Interviewer: The target is a DUF3231 family protein from Bacillaceae, possibly just one domain of it.

Target sequence: MEINHKIQLTGSEITSLWTQYQSDSLNLRVNTYMHQHIEEQNDAIRAIFQDAIAISENNLREIESLFNQVHYPIPQGFTEHDVNLDTPKLYSDNLCLKYLHEMTIHGLSAYSVALTVSTCSEMRKFFEDKNS

Starting minibinder: NELIEEIRDAPDEILDEPRERLKKASSPEEYAEVSVQFIEKVFEKLEKFVEEIQNSPDFGEDAGELLQEITTFLQRIAIIILEFLAFPNQ

The predicted pose of the binder on its target:
């Protein structure tokens, strides 16, 4: 039996990717809801949300590919069932843009969250032992 | 670090009562108004945290831990927004 030696993941790396999958799927659901309610005349705001959605979708596909290669079950994550698609517009376009802006500049873009969670999981466990 | 503890405690301090109010909202207009006011308060708190971090005399030494706590805070906010998106049809 041959194993693909191009990608081998430790338990902590799998946990970090699992956490990244949760974060990217969460961002995807919120940003998809906001995107569908951005007014048609606000082309720039719609485009920014389309880009954020595409980034999250790509990250989810990459993580799924990694899990398939190492034979780890694909996590459920946050799915379309966690959002009621009939929810009316709750937030103005400017509030949606502020939300995405804050998530992005404080390192919560899909890529930034993945790297932060991977590093912080091991550091968090270490500090939790010291703080208890 | 007192700022780290304040950031960690903020979701419980800010979010539990507004979540209860949203469950009791009687009209779509009331629900949207409560939801917006709540999110605006969260952003005001975040702005204060960012200012305190930028003005910290130990910014370089504490920056990683403080950014991690801000990241965790913002993830909790995204989860709460997702909960708001489930309520109108419950």
């Amino acid at each position: 039996m041959e194993i693909n030696h191009k990608i081998q993941l430790t338990g902590s790396e799998i946990t970090s990717l699992w956490t990244q999958y949760q974060s990217d799927s969460l961002n995807l659901r919120v940003n998809t809801y906001m995107h569908q309610h951005i007014e048609e005349q606000n082309d720039a705001i719609r485009a920014i949300f389309q880009d954020a959605i595409a980034i999250s979708e790509n990250n989810l596909r990459e993580i799924e590919s990694l899990f398939n290669q190492v034979h780890y079950p694909i996590p459920q994550g946050f799915t379309e069932h966690d959002v009621n698609l009939d929810t009316p517009k709750l937030y103005s376009d400017n509030l949606c843009l502020k939300y995405l802006h804050e998530m992005t500049i404080h390192g919560l873009s899909a890529y930034s969250v993945a790297l932060t969670v991977s590093t912080c999981s091991e550091m968090r466990k270490f500090f939790e032992d010291k703080n208890s | 670090n007192e700022l780290i503890e304040e950031i960690r405690d903020a979701p419980d301090e800010i979010l539990d009562e507004p979540r209860e109010r949203l469950k009791k909202a009687s009209s779509p207009e009331e629900y949207a108004e409560v939801s917006v006011q709540f999110i605006e308060k969260v952003f005001e708190k975040l702005e204060k945290f960012v200012e305190e971090i930028q003005n910290s005399p130990d910014f370089g030494e504490d920056a990683g831990e403080l950014l991690q706590e801000i990241t965790t805070f913002l993830q909790r906010i995204a989860i709460i927004i997702l909960e708001f998106l489930a309520f109108p049809n419950q």

Designer: All structures and binding changes here come from computer prediction, and none is a laboratory measurement.

Interviewer: What does A32D do in the binder's second helix?

Designer: It is predicted to bind much more weakly. Alanine only grazes target L90, and with aspartate the complex has no reliable pose. A charge may be unwelcome beside that leucine.

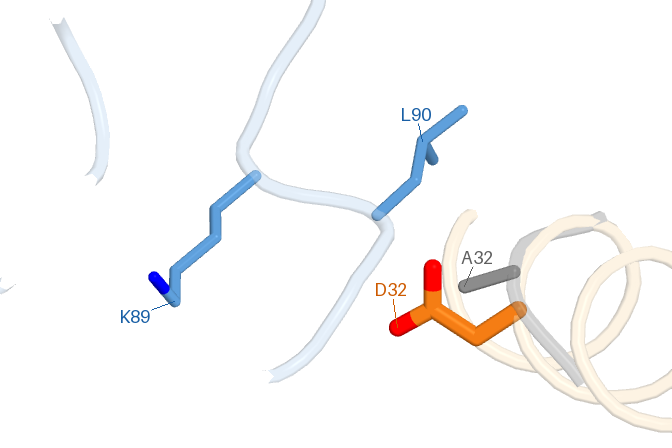
A32D is overlaid on the earlier pose near target K89 and L90, with the old side chain gray, the new one orange and target residues blue. In every panel, a dashed line is a polar contact in that particular model; some don't hold up in repeat predictions, and the text doesn't count them.

Interviewer: And A32V?

Designer: A predicted loss, though a smaller one. Valine is uncharged, yet its placement is also uncertain, so extra bulk near target L90 may be a problem in itself.

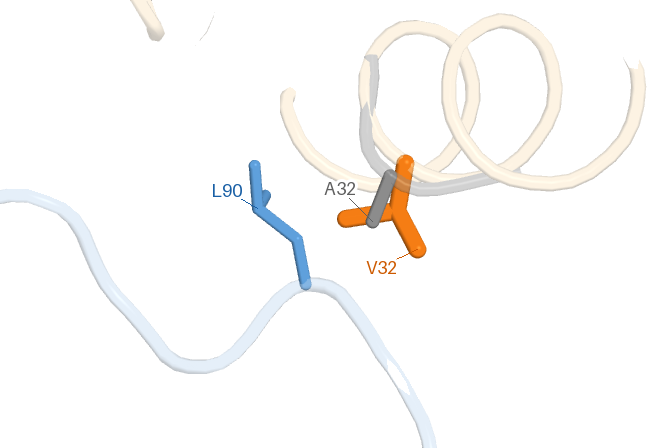
A32V is shown with target L90.

Interviewer: What about F43R, in the same helix?

Designer: That is computed to be strongly unfavorable. Phenylalanine lies against target L95, K98, Y99 and E102. Arginine could in principle pair with the glutamate, but no trustworthy pose emerges, perhaps because the patch needs a nonpolar partner.

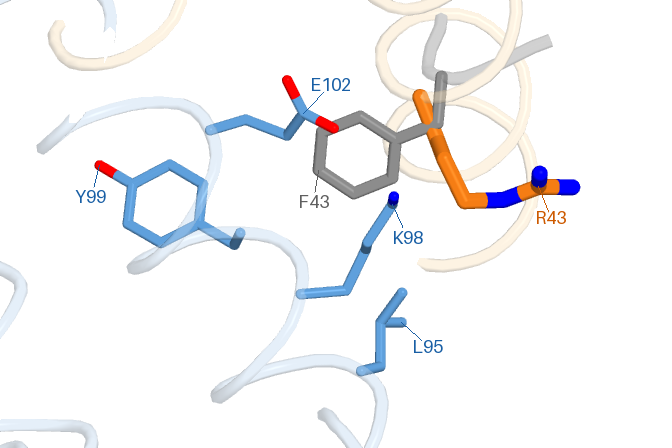
F43R is shown with target L95, K98, Y99 and E102.

Interviewer: How does L82W fare, in the third helix?

Designer: It is predicted to bind far worse. Leucine nestles among target L26, V30, F78, D82 and V83. Tryptophan is probably too large for that space, although its position is unresolved.

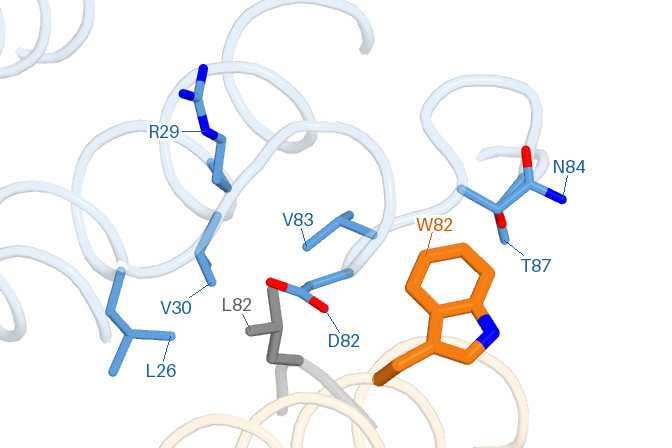
L82W is shown with target residues including L26, V30, D82 and V83.

Interviewer: What if F43W and L85I come together?

Designer: The design is predicted to bind more weakly. Binder F43 covers the patch around target Y99, while binder L85 touches target Y33 and makes backbone hydrogen bonds to N84 and T87. The new contacts are uncertain, and neither substitution can be blamed alone.

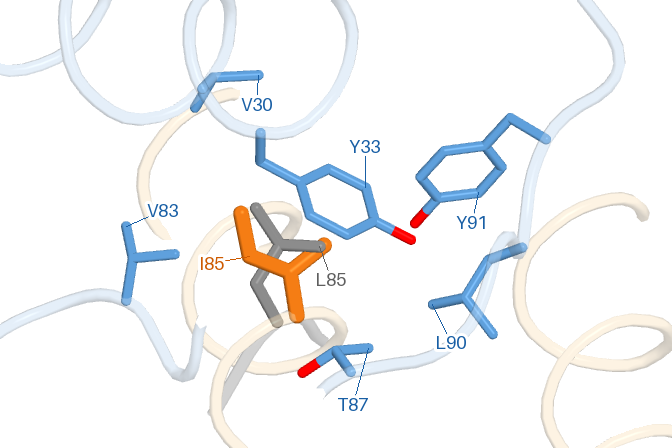
L85I is shown with target residues including Y33, V83 and T87.

Interviewer: And L82E?

Designer: A large predicted loss, without a dependable pose. Glutamate would bring a negative charge into mostly greasy surroundings and close to target D82, both plausible costs.

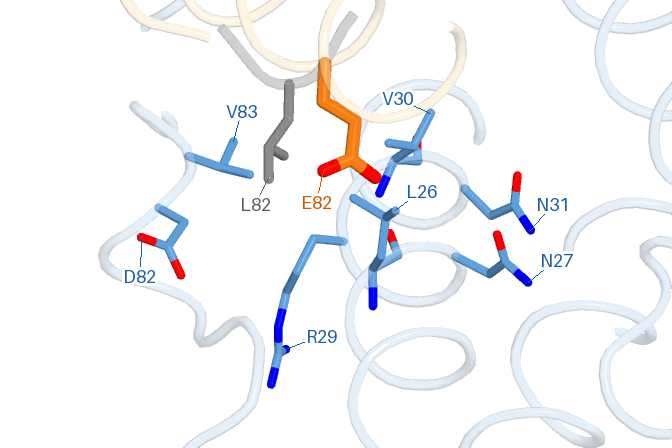
L82E is overlaid on the earlier pose near target L26, V30, D82 and V83.

Interviewer: What happens with V36E, in the second helix?

Designer: It is predicted to bind more tightly. Valine touches target Y91 and L95. Glutamate keeps the L95 contact and hydrogen-bonds to the backbone of target S92, suggesting that its length lets it both pack and reach a polar partner. Binder E40 and A78 also gain contacts with target L95 and Y99, respectively. This becomes the best design so far, and the next substitutions build on it.

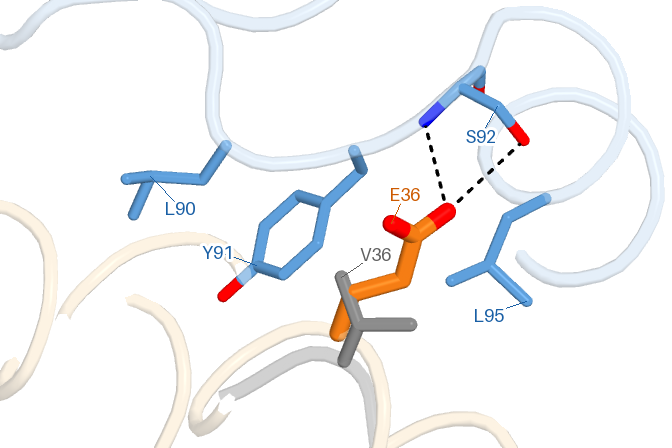
V36E is shown with target L90, Y91, S92 and L95.

Interviewer: How about L46A with L85M?

Designer: The pair is computed to be very unfavorable. Alanine may fall short of target E102, which binder L46 touches, and methionine may sit differently against target Y33. With two changes and an unreliable pose, the cause stays open.

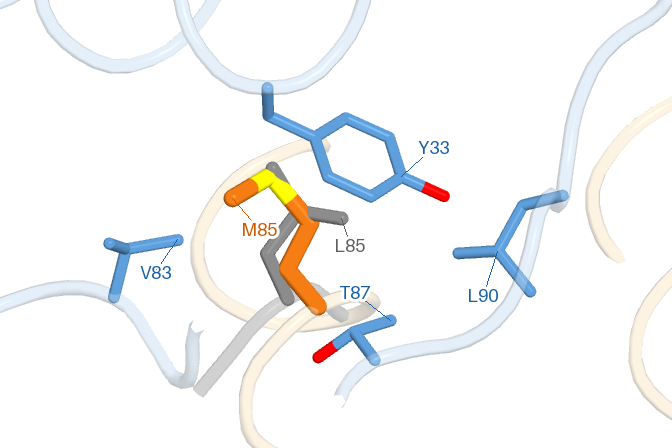
L85M is shown with target Y33, V83, T87 and L90.

Interviewer: And T71V with F84N, both in the third helix?

Designer: That design is predicted to bind much worse. Valine trades threonine's hydrogen bond to the backbone of target H106 for contact with target A110. Asparagine finds no steady partner, where phenylalanine brushes target L90 and Y91. Binder S35 also loses its hydrogen bond to Y91. Either substitution could be responsible.

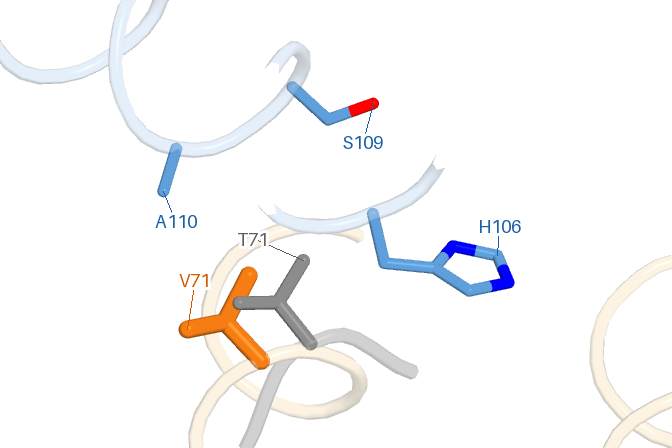
T71V is shown with target H106, S109 and A110.

Interviewer: What does L85F do by itself?

Designer: It brings a large predicted loss. The ring may crowd target Y33 or disturb the backbone bonds to target N84 and T87, but the pose is too uncertain to tell.

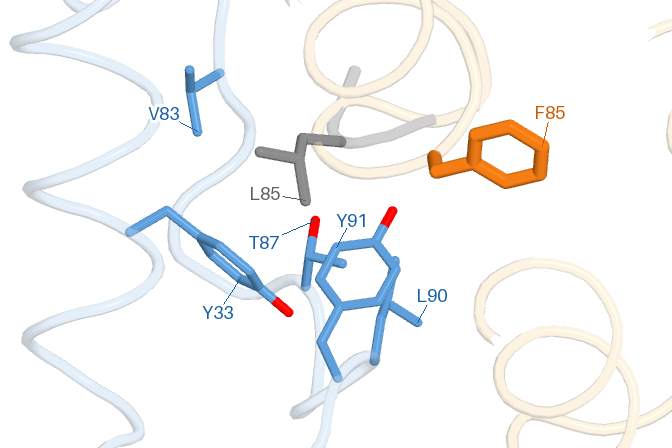
L85F is overlaid on the earlier pose near target Y33, V83, T87, L90 and Y91.

Interviewer: What about A32M?

Designer: It is predicted to bind far more weakly. Methionine rests on target L90, as alanine now does, but binder S35 and T71 lose their hydrogen bonds and binder E40 leaves target L95. The longer side chain may nudge the binder out of position.

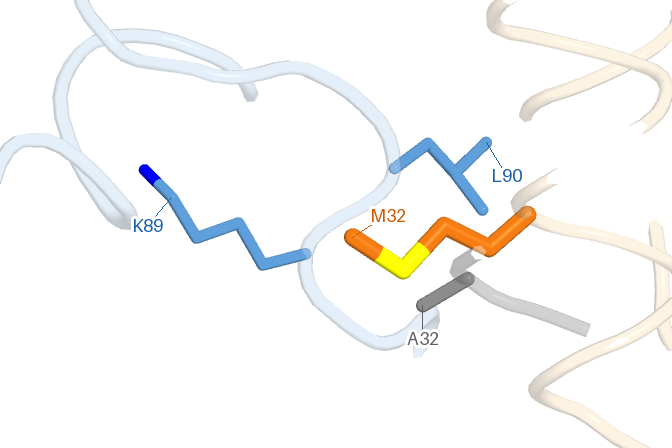
A32M is shown with target K89 and L90.

Interviewer: And L74F with L85V?

Designer: Together they are computed to be unfavorable. Phenylalanine keeps leucine's contacts with target E102, M103 and H106. Valine adds packing on target V83 and T87 but lacks the backbone bond to N84, and binder Q75 loses its hydrogen bond to target S23. Those bonds may matter more than the added packing.

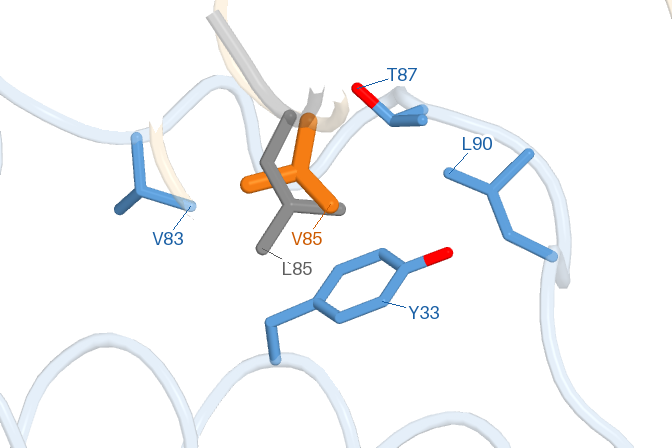
L85V is shown with target Y33, V83, T87 and L90.

Interviewer: How do A32L and L74N fare together?

Designer: They give a large predicted loss and no credible pose. Leucine adds bulk beside target L90, while asparagine replaces a nonpolar contact with target M103 and its neighbors. Both could hurt.

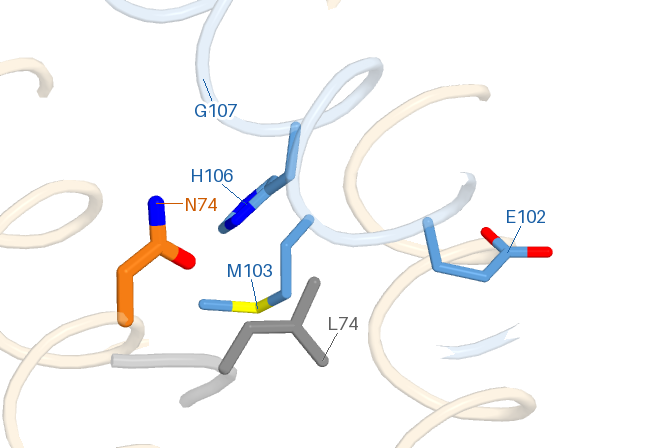
L74N is shown with target E102, M103, H106 and G107.

Interviewer: What about L46V with Q68N?

Designer: The design is predicted to bind far worse. Both side chains get shorter, one at target E102 and the other barely reaching target V113 to begin with. The new arrangement is uncertain, so the contacts offer no explanation.

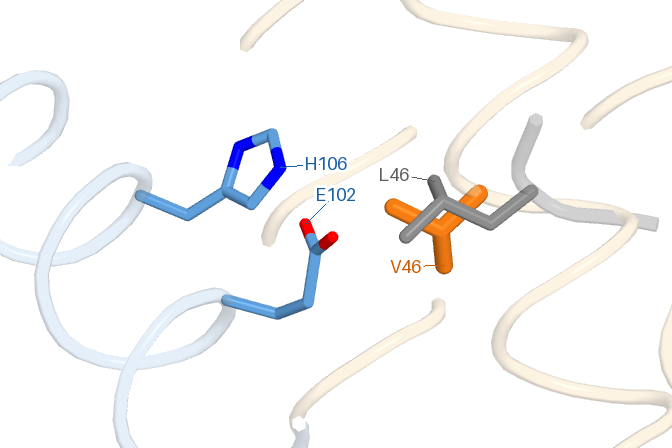
L46V is shown with target E102 and H106.

Interviewer: And F43L?

Designer: Predicted binding is about the same. Leucine gives up target L95 but still covers K98, Y99 and E102, so a smaller nonpolar side chain seems adequate. The best design so far keeps its phenylalanine.

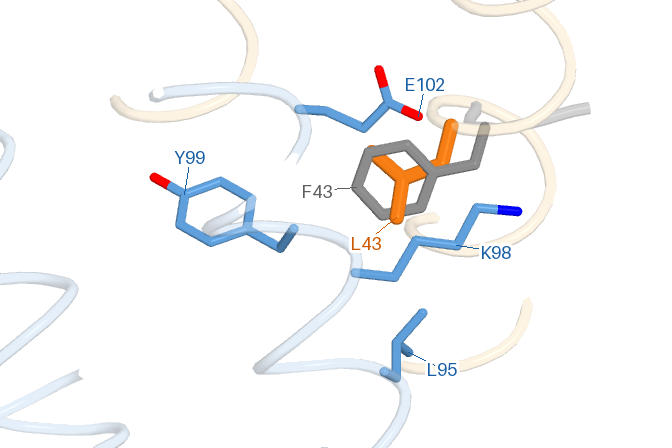
F43L is shown with target L95, K98, Y99 and E102.

Interviewer: What does I81T do, in the third helix?

Designer: It is computed to be strongly unfavorable. Isoleucine spans target V30, Y91 and Y99, whereas threonine reaches only Y91. Binder S35 and T71 also lose their hydrogen bonds. A small polar side chain probably underfills this hydrophobic spot.

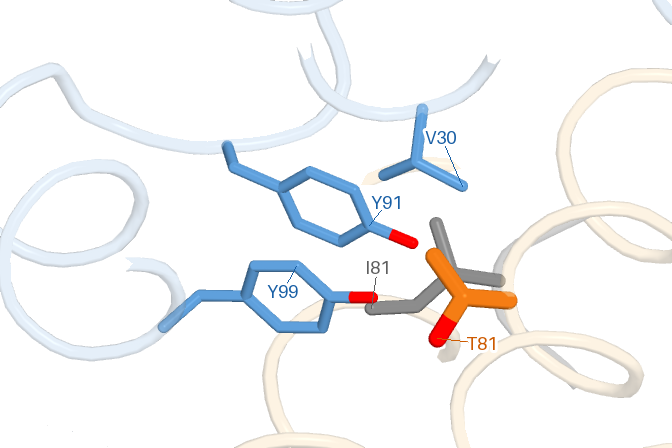
I81T is shown with target V30, Y91 and Y99.

Interviewer: How about T71H with L85I?

Designer: This design is predicted to bind better. Histidine packs against target A110 in place of threonine's bond to the H106 backbone. Isoleucine adds target V83 while preserving the Y33 contact and both backbone bonds. Binder E47 loses a salt bridge to target K98, so improved packing may outweigh lost polar contacts, though neither substitution earns the credit alone. Both join V36E in the best design so far.

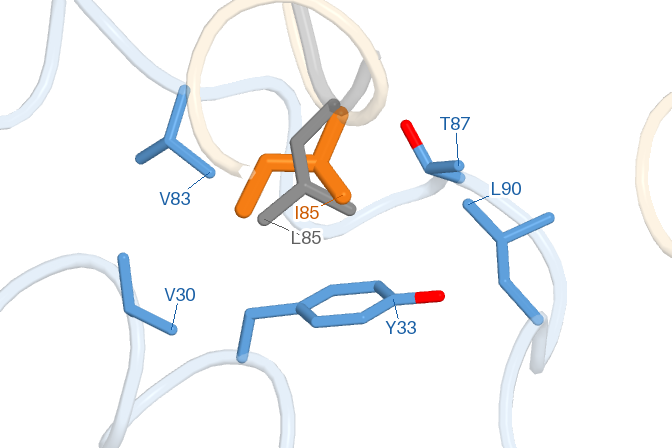
L85I is shown with target V30, Y33, V83, T87 and L90.

Interviewer: And I39L, in the second helix?

Designer: A predicted gain, and it is kept. Leucine touches target Y91 and L95 just as isoleucine does, so its own contacts don't explain the result. Its shape may let the helix settle differently: binder S35 gains contact with target L90 while losing its hydrogen bond to Y91, and binder E40 returns to L95.

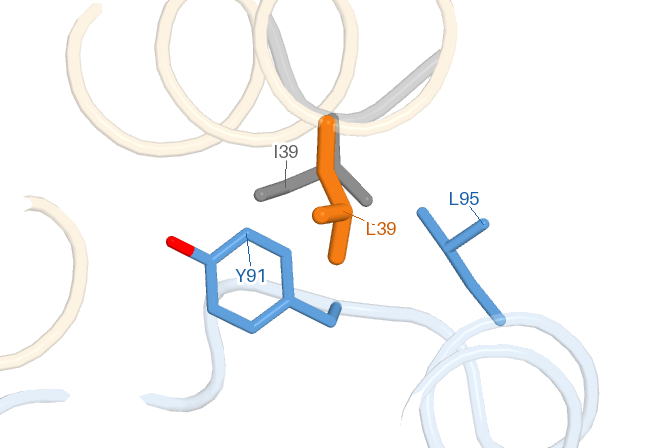
I39L is shown with target Y91 and L95.

Interviewer: Which design comes out best overall?

Designer: The one carrying V36E, I39L, T71H and L85I. It is predicted to bind much more tightly than the start, with a confidently modelled interface.

Its sequence is: NELIEEIRDAPDEILDEPRERLKKASSPEEYAEVSEQFLEKVFEKLEKFVEEIQNSPDFGEDAGELLQEIHTFLQRIAIIILEFIAFPNQ

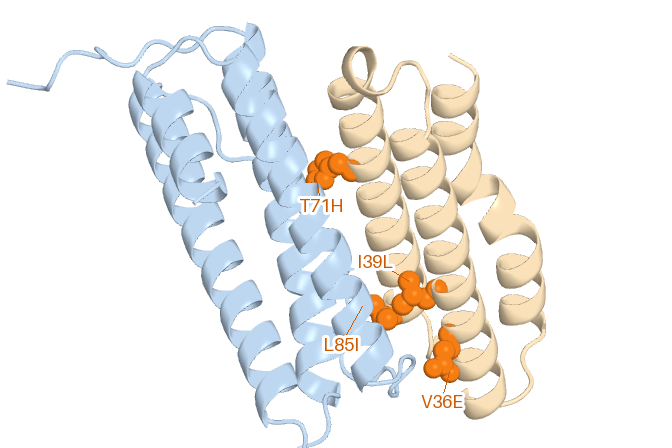
The final complex shows the target in pale blue, the binder in pale orange and the side chains that differ from the start as orange spheres.

Interviewer: What does this target want from a binder?

Designer: The predictions favor a largely nonpolar face across two helices. In the binder's second helix, that means alanine at 32 beside target L90, leucine at 39 on target Y91 and L95, and phenylalanine or leucine at 43 against target K98, Y99 and E102. Glutamate is favored over valine at 36, although the final model shows only its packing on L95, without the bond to target S92.

In the third helix, they favor isoleucine at 81 across target V30, Y91 and Y99, and leucine at 82 against target L26, V30 and F78. Histidine at 71 and isoleucine at 85 are favored as a pair, with the backbone of 85 bonded to target N84 and T87. Binder L46 and L74 also look worth keeping, though they change only alongside other substitutions.

The predictions argue against anything larger than alanine at 32, arginine at 43, a small polar residue at 81, acidic charge at 82, and bulky rings at 82 or 85.